The target is a phage tail assembly protein from Fretibacterium.

Target sequence: MQIKLSHPVVSDGTELRVLNLRRPKVRDVLLAAKIGGTDEEKEIRVLANLCEVAPDVVEELDMADYKKLQDGYRSFFEEDGRA

Starting nanobody, numbered sequentially rather than by an antibody scheme: QVQLQESGGGLVAAGGSLRLSCAASGNTSRIFKTGWYRQAPGKERELVASILIDGSTNYADSVKGRFTISRDNAKNTVYLAMASLKPEDTAVYYCAAALLGDLFSVFSDGGRAGYWGQGTQVTVSS

Computed backbone of the complex, before any changes:
């Protein structure tokens, strides 16, 4: 899933305008749940791993773009609800 | 879209045993974590025990060695076996579930799970 950033971020001298959010697996959530840290740090770790970027990249996102990642994650589960 | 129903509470003498059940229905394949919480009068609700989708468990220090959480996937039911009960275990016990699609609920140990049962009273007499 492609996430277009309204506010690009710089990572290691490279400007990122798009993040590619992969479909989550149970393991992605289990690994974060078993690592220490705050609830927010765990969520950032899941989203960063799904985008294949360092957590610092996600931490530097505009909040509107971070919300796009949250919505993208949630959307992978909407097909199990009701159409 | 998950419903939880607790059962098995009641009055028991100190040193006794009870087994609580939490039956889940609805979209149960998405449950990442099921937890038992309790709230005594005048106290904040606290986590007692939890079980993750992979079967790993966590216990509050106050119940380690006395309580056991387990799950029967065929019945969509999570159990809390309580042994060596003490008067301080007296509380309303709640079952709660967090679903995979809600990272906020998944990572909360403070009782922000998305779905809750109605509660069952456990009273331990001295």

All structures and outcomes here are computed predictions that have not been verified by measurement.

## Mutant 1: N27S and F32Y

For the N27S/F32Y mutant, predicted affinity falls relative to the baseline, the best design so far and here the starting nanobody. In the binder's CDR1, Asn27 has no stable contact, while Phe32 rests against target Val29, Leu30 and Ala33. The mutant cannot be placed reliably on the target. A tyrosine hydroxyl may suit this nonpolar helical patch poorly, but the swaps are not tested separately. Neither is kept.

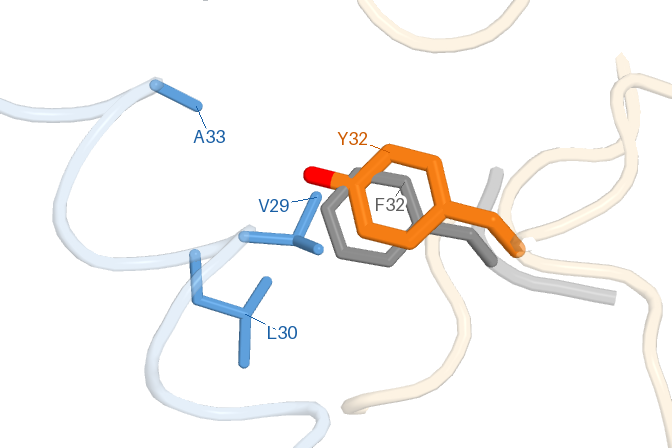
F32Y, with the old side chain in gray, the new one in orange, and target Val29, Leu30 and Ala33 in blue. Each close-up shows one of several predicted models, with close polar atoms joined by dashes; the discussion ignores those that don't recur across predictions.

## Mutant 2: R30V and R112W

Predicted affinity after R30V and R112W is about unchanged. Binder Arg30 lies against target Phe77, hydrogen-bonds to its backbone and forms a salt bridge with target Asp80, while binder Arg112 pairs with target Asp39. Neither replacement holds a contact, which suggests that these interactions add little, as is common for salt bridges exposed to water. The baseline stays.

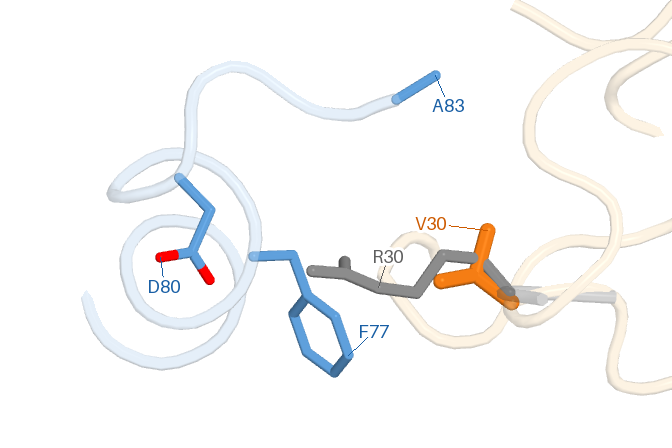
R30V beside target Phe77, Asp80 and Ala83.

## Mutant 3: F107L and S108V

In the F107L/S108V mutant, predicted recognition of the target is far poorer. In the binder's CDR3, Phe107 spans target Val29, Ala32, Ala33, Asp39, Lys42, Glu43 and Val46, whereas binder Ser108 only grazes Asp39. No dependable binding geometry emerges. Leucine may be too small to fill the ring's place, though the valine could also contribute. Both swaps are dropped.

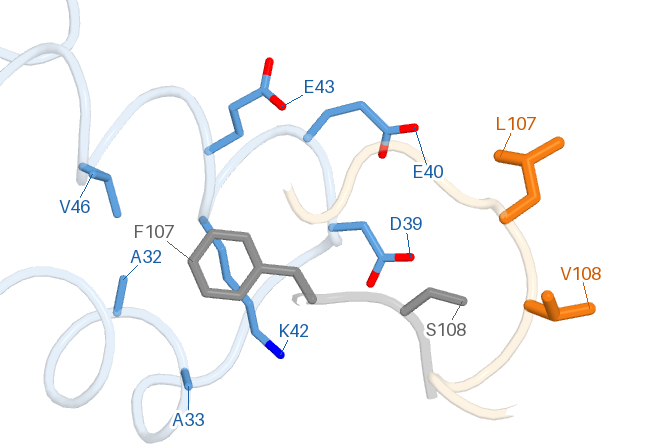
F107L and S108V laid onto the earlier design's pose, with target residues including Ala32, Asp39, Lys42, Glu43 and Val46.

## Mutant 4: I53L and L103I

For the I53L/L103I mutant, modelled affinity falls below the baseline. Binder Ile53 in CDR2 touches target Val26 and Leu30, and binder Leu103 sits among target Glu43, Val46, Leu47 and Tyr73. The mutant's placement is uncertain. Both swaps preserve size and hydrophobicity while moving a branch, so shape probably matters at one or both sites. Neither is kept.

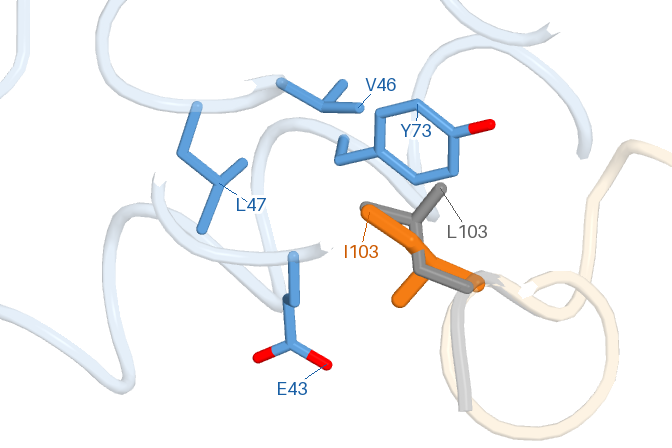
L103I among target Glu43, Val46, Leu47 and Tyr73.

## Mutant 5: F32R

Expected affinity after F32R is sharply reduced. The binder gives up the ring that covers target Val29, Leu30 and Ala33, and no convincing complex forms. Those residues offer nothing to offset arginine's charge, so this single swap suggests that position 32 needs a nonpolar side chain. Phe32 stays.

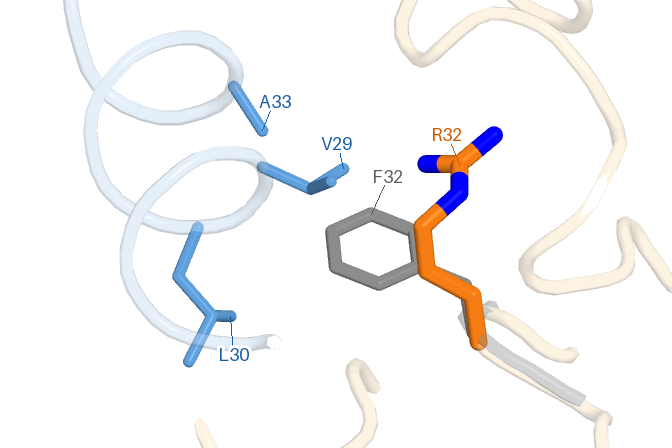
F32R laid onto the earlier design's pose, beside target Val29, Leu30 and Ala33.

## Mutant 6: R30H and G101W

In the R30H/G101W mutant, predicted recognition is better. Binder Gly101 only skims target Tyr73, Arg74 and Phe77, whereas Trp101 packs against Arg74 and Phe77. Binder His30 loses arginine's hydrogen bond and salt bridge and just brushes Phe77. A broad indole suits aromatic and arginine neighbours and plausibly outweighs those losses, although its effect is not isolated. Both swaps enter the baseline.

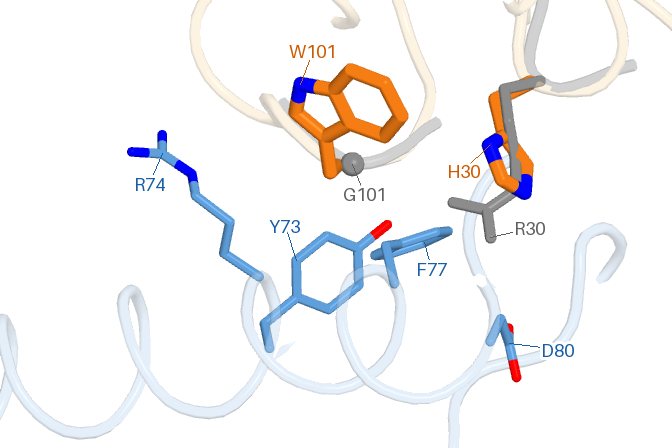
G101W and R30H with target Tyr73, Arg74, Phe77 and Asp80.

## Mutant 7: D102S

For the D102S mutant, computed affinity falls relative to the new baseline. Binder Asp102 forms a salt bridge with target Arg74, while Ser102 makes only a glancing contact with target Tyr73. The lost charge pair is the likely cost, perhaps because it steadies Arg74 against binder Trp101. Asp102 stays.

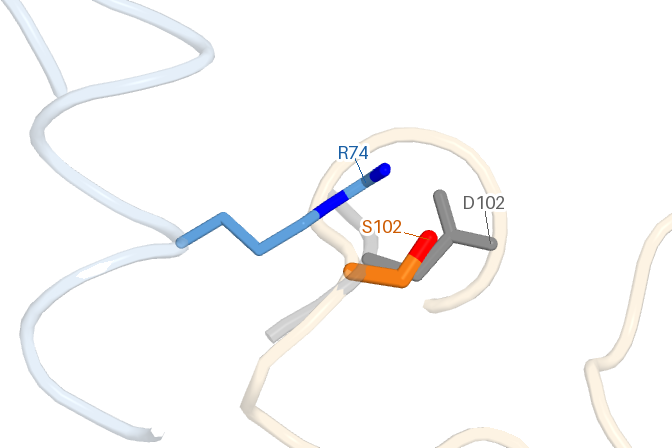
D102S beside target Arg74.

## Mutant 8: I53Y

Predicted affinity after I53Y is reduced. Binder Ile53 reaches target Val26 and Leu30, but tyrosine retains only Val26. The flat ring apparently follows this helix surface less well than the compact, branched isoleucine. The swap is dropped.

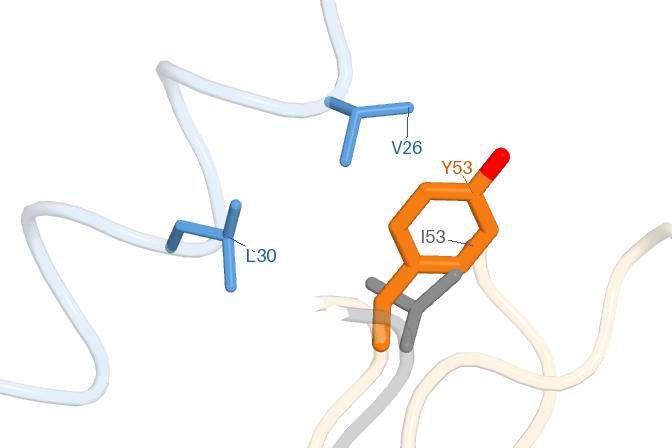
I53Y beside target Val26 and Leu30.

## Mutant 9: I53L and D109N

In the I53L/D109N mutant, modelled recognition is poorer. Like tyrosine, binder Leu53 keeps target Val26 and loses Leu30. Binder residue 109 is only marginally in contact with target Asp39, before and after. The repeated loss of Leu30 points to isoleucine's shape, though removing the charge at 109 may also matter. Neither swap is kept.

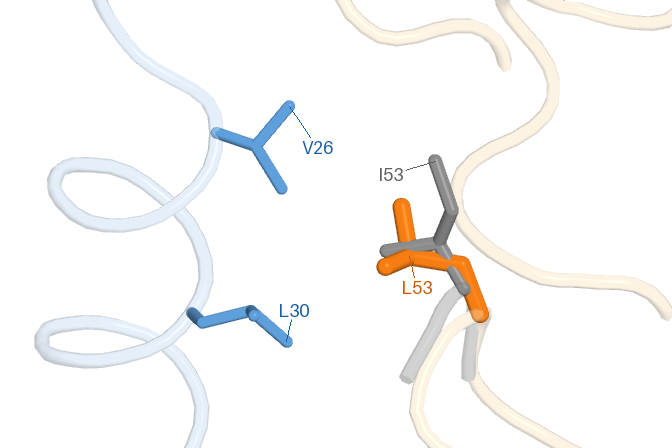
I53L with target Val26 and Leu30.

## Mutant 10: F32I and D54V

For the F32I/D54V mutant, predicted affinity falls steeply. In the baseline, binder Phe32 covers target Val29, Leu30 and Ala33, while binder Asp54 leans on Leu30 and forms a salt bridge with target Lys34. The mutant has no trustworthy orientation. Losing the ring, the charge or both could loosen the grip on this helix. The baseline stays.

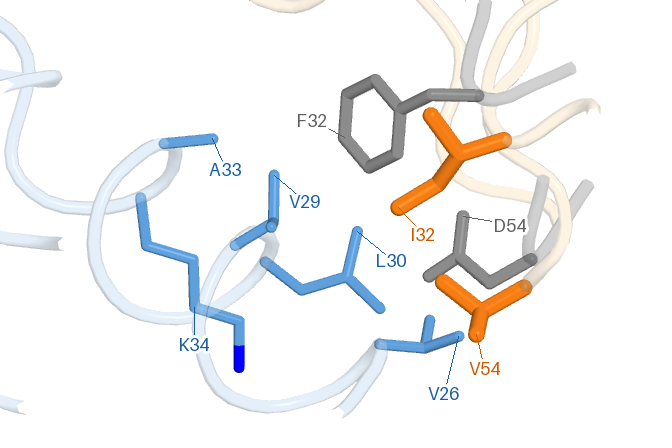
F32I and D54V with target Val26, Val29, Leu30, Ala33 and Lys34.

## Mutant 11: F32Y and S56D

Computed affinity after F32Y and S56D is reduced. Binder Tyr32 holds target Val29 and Leu30 but loses Ala33, and binder Asp56 gives up serine's faint contact with target Lys34. Elsewhere, binder Leu103 loses target Val29 and binder Phe107 loses target Ala32. The hydroxyl may nudge the interface out of place, which would fit mutant 1, but both mutants carry a second swap. Neither change is kept.

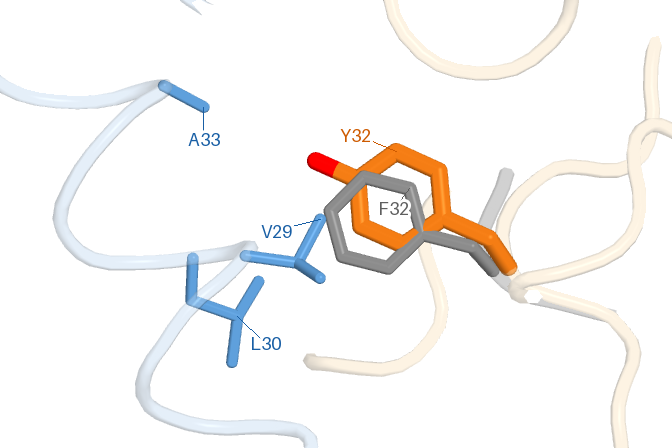
F32Y against target Val29, Leu30 and Ala33.

## Mutant 12: L52K

In the L52K mutant, expected recognition is poorer. Binder Leu52 rests on target Leu30, whereas lysine scarcely reaches target Ala33. Binder Phe32 also loses Ala33, and binder Leu103 loses target Leu47. A salt bridge between binder Arg112 and target Asp39 returns, but apparently cannot make up for the lost nonpolar packing. Leu52 stays.

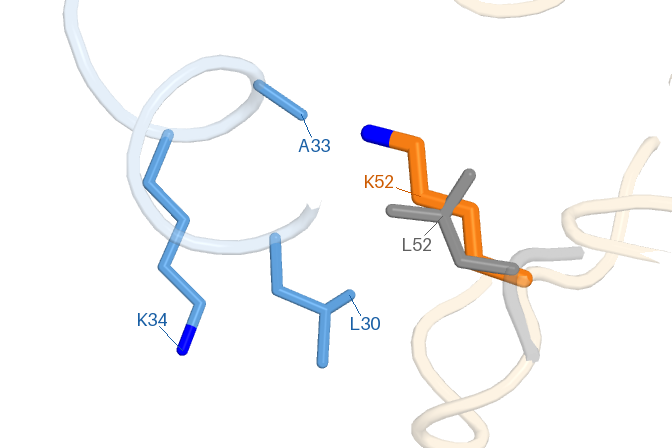
L52K near target Leu30, Ala33 and Lys34.

## Mutant 13: L100M and D109S

For the L100M/D109S mutant, predicted affinity rises above the baseline. Binder Met100 keeps leucine's backbone hydrogen bond to target Tyr73 and its packing against Phe77, but loses target Val29. Binder Ser109 makes hydrogen bonds, including through backbone, with target Asp39, which Asp109 hardly reaches.

Replacing a like charge with a hydrogen-bond donor plausibly helps, although the swaps are not separated. The gain comes even as binder Phe32 loses target Ala33 and binder Ile53 loses target Val26. Both swaps are carried forward.

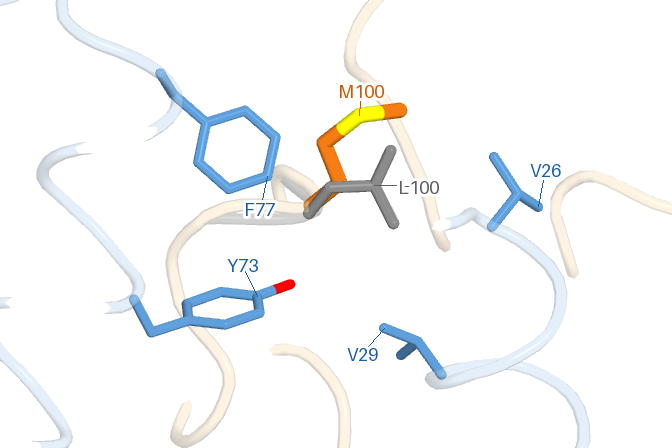
L100M with target Val26, Val29, Tyr73 and Phe77.

## Mutant 14: D54W and S108R

Modelled affinity after D54W and S108R is greatly reduced. Binder Asp54 touches target Leu30 and pairs with Lys34, while binder Ser108 sits at the fringe of target Asp39. The mutant finds no reliable placement, so there is no evidence that arginine pairs with Asp39. Tryptophan cannot form the Lys34 salt bridge, and either large side chain may crowd the interface. Both are dropped.

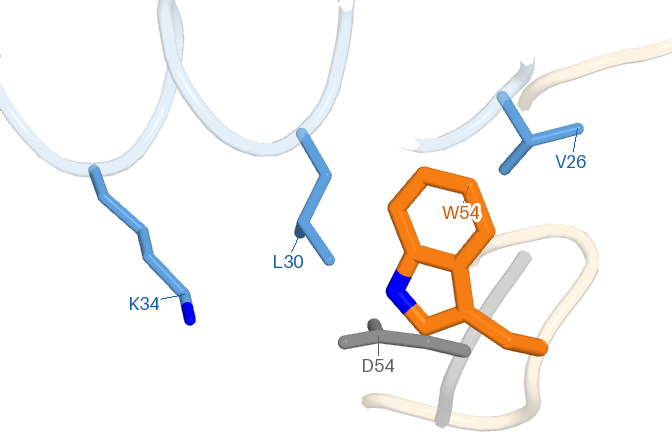
D54W near target Val26, Leu30 and Lys34.

## Mutant 15: S56F and L103V

In the S56F/L103V mutant, predicted recognition is far poorer. Binder Leu103 now contacts target Val29, Glu43, Val46 and Tyr73, and binder Ser56 only grazes target Lys34. The mutant complex is too uncertain to show new contacts. Valine is shorter than leucine and branches nearer the backbone, like the isoleucine of mutant 4, so it may fit poorly. Bulk at 56 is another possible cause. The baseline stays.

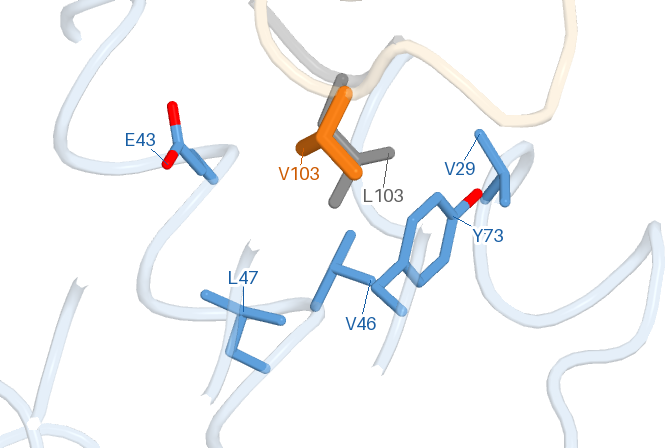
L103V among target Val29, Glu43, Val46, Leu47 and Tyr73.

## Mutant 16: F107Y

For the F107Y mutant, expected affinity falls far below the baseline. Binder Phe107 nestles among target Val29, Ala32, Ala33, Lys42, Glu43 and Val46, and with tyrosine no well-defined complex emerges. The only addition is a hydroxyl, which suggests a snug site with no room or hydrogen-bond partner for it. Phe107 stays.

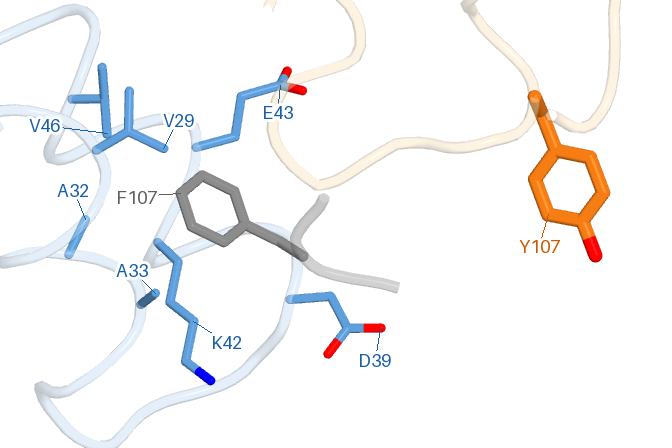
F107Y laid onto the earlier design's pose, with target residues including Val29, Ala32, Ala33, Lys42, Glu43 and Val46.

## Mutant 17: V106I

Predicted affinity after V106I is improved. Binder Val106 only just reaches target Val29, whereas isoleucine settles against it. The extra carbon probably closes a small nonpolar gap beside the contacts made by binder Phe32, Leu103 and Phe107. Ile106 joins the baseline.

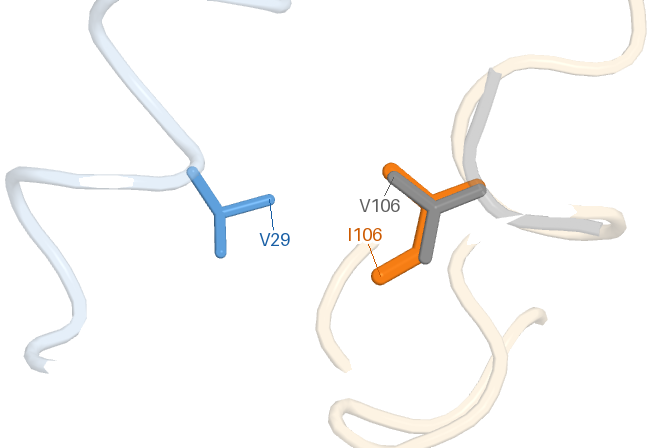
V106I beside target Val29.

## Mutant 18: F104R

In the F104R mutant, computed recognition is essentially intact. Binder residue 104 merely brushes target Glu43 with either side chain, and arginine gains no salt bridge. Tolerance of such different chemistry suggests that this position lies at the edge of the interface. The baseline keeps Phe104.

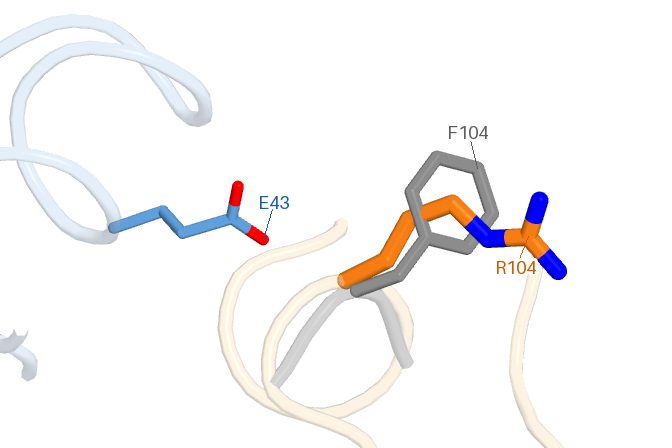
F104R near target Glu43.

## Mutant 19: D54Y and I106V

For the D54Y/I106V mutant, predicted affinity falls sharply. Tyrosine removes the binder's charge partner for target Lys34, valine shortens the side chain lying against target Val29, and no credible placement results. Earlier baselines dock with Val106, so suspicion falls mainly on D54Y, though it is not tested alone. Neither swap is kept.

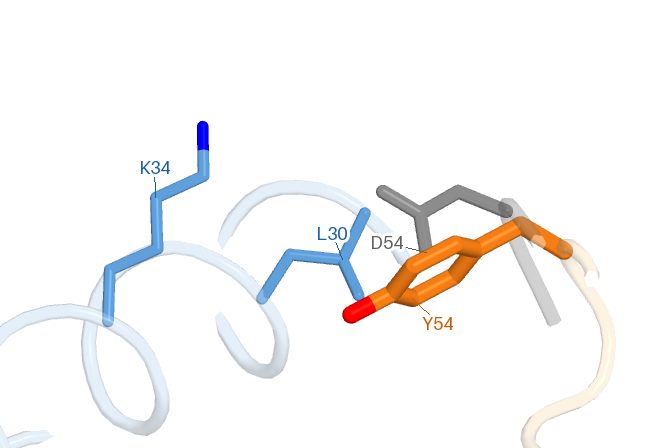
D54Y beside target Leu30 and Lys34.

## The resulting design

The best design is mutant 17, which carries R30H, L100M, G101W, V106I and D109S. It is predicted to bind far better than the starting nanobody, and its interface is modelled with confidence.

Final sequence: QVQLQESGGGLVAAGGSLRLSCAASGNTSHIFKTGWYRQAPGKERELVASILIDGSTNYADSVKGRFTISRDNAKNTVYLAMASLKPEDTAVYYCAAALMWDLFSIFSSGGRAGYWGQGTQVTVSS

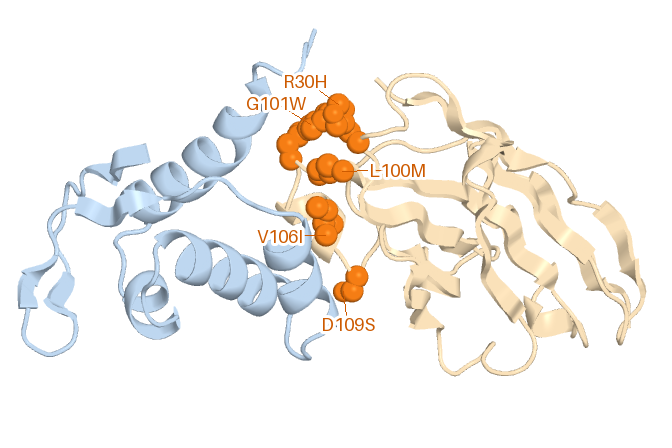
The whole final complex, with the target in pale blue, the binder in pale orange and side chains that differ from the start as orange spheres.

## What this target wants

The predictions favor closely fitted nonpolar side chains over the target's helical surface around Val29, Leu30 and Val46. Binder Phe32, Leu52, Leu103 and Phe107 supply this packing, and Ile106 extends it. Isoleucine is also preferred at binder position 53 where tested, although it is not among the final design's main contacts.

Toward target Tyr73, Arg74, Phe77 and Arg82, the favored binder pairs a large aromatic, Trp101, with a flexible hydrophobic residue, Met100, and its backbone hydrogen bond to Tyr73. The favored polar partners are binder Asp54 for target Lys34, binder Ser109 for target Asp39, and binder Asp102, which pairs with target Arg74 in an earlier baseline. The evidence at 54, 100, 101 and 109 comes only from paired swaps.

The predictions argue against positive charge at binder positions 32 and 52, a ring hydroxyl at 107, and removal of the acid at 102. Less directly, they disfavor tyrosine at 32, hydrophobic replacements at 54, branching next to the backbone at 103 and a smaller side chain at 107. Binder positions 30, 104 and 112 appear the most open to change.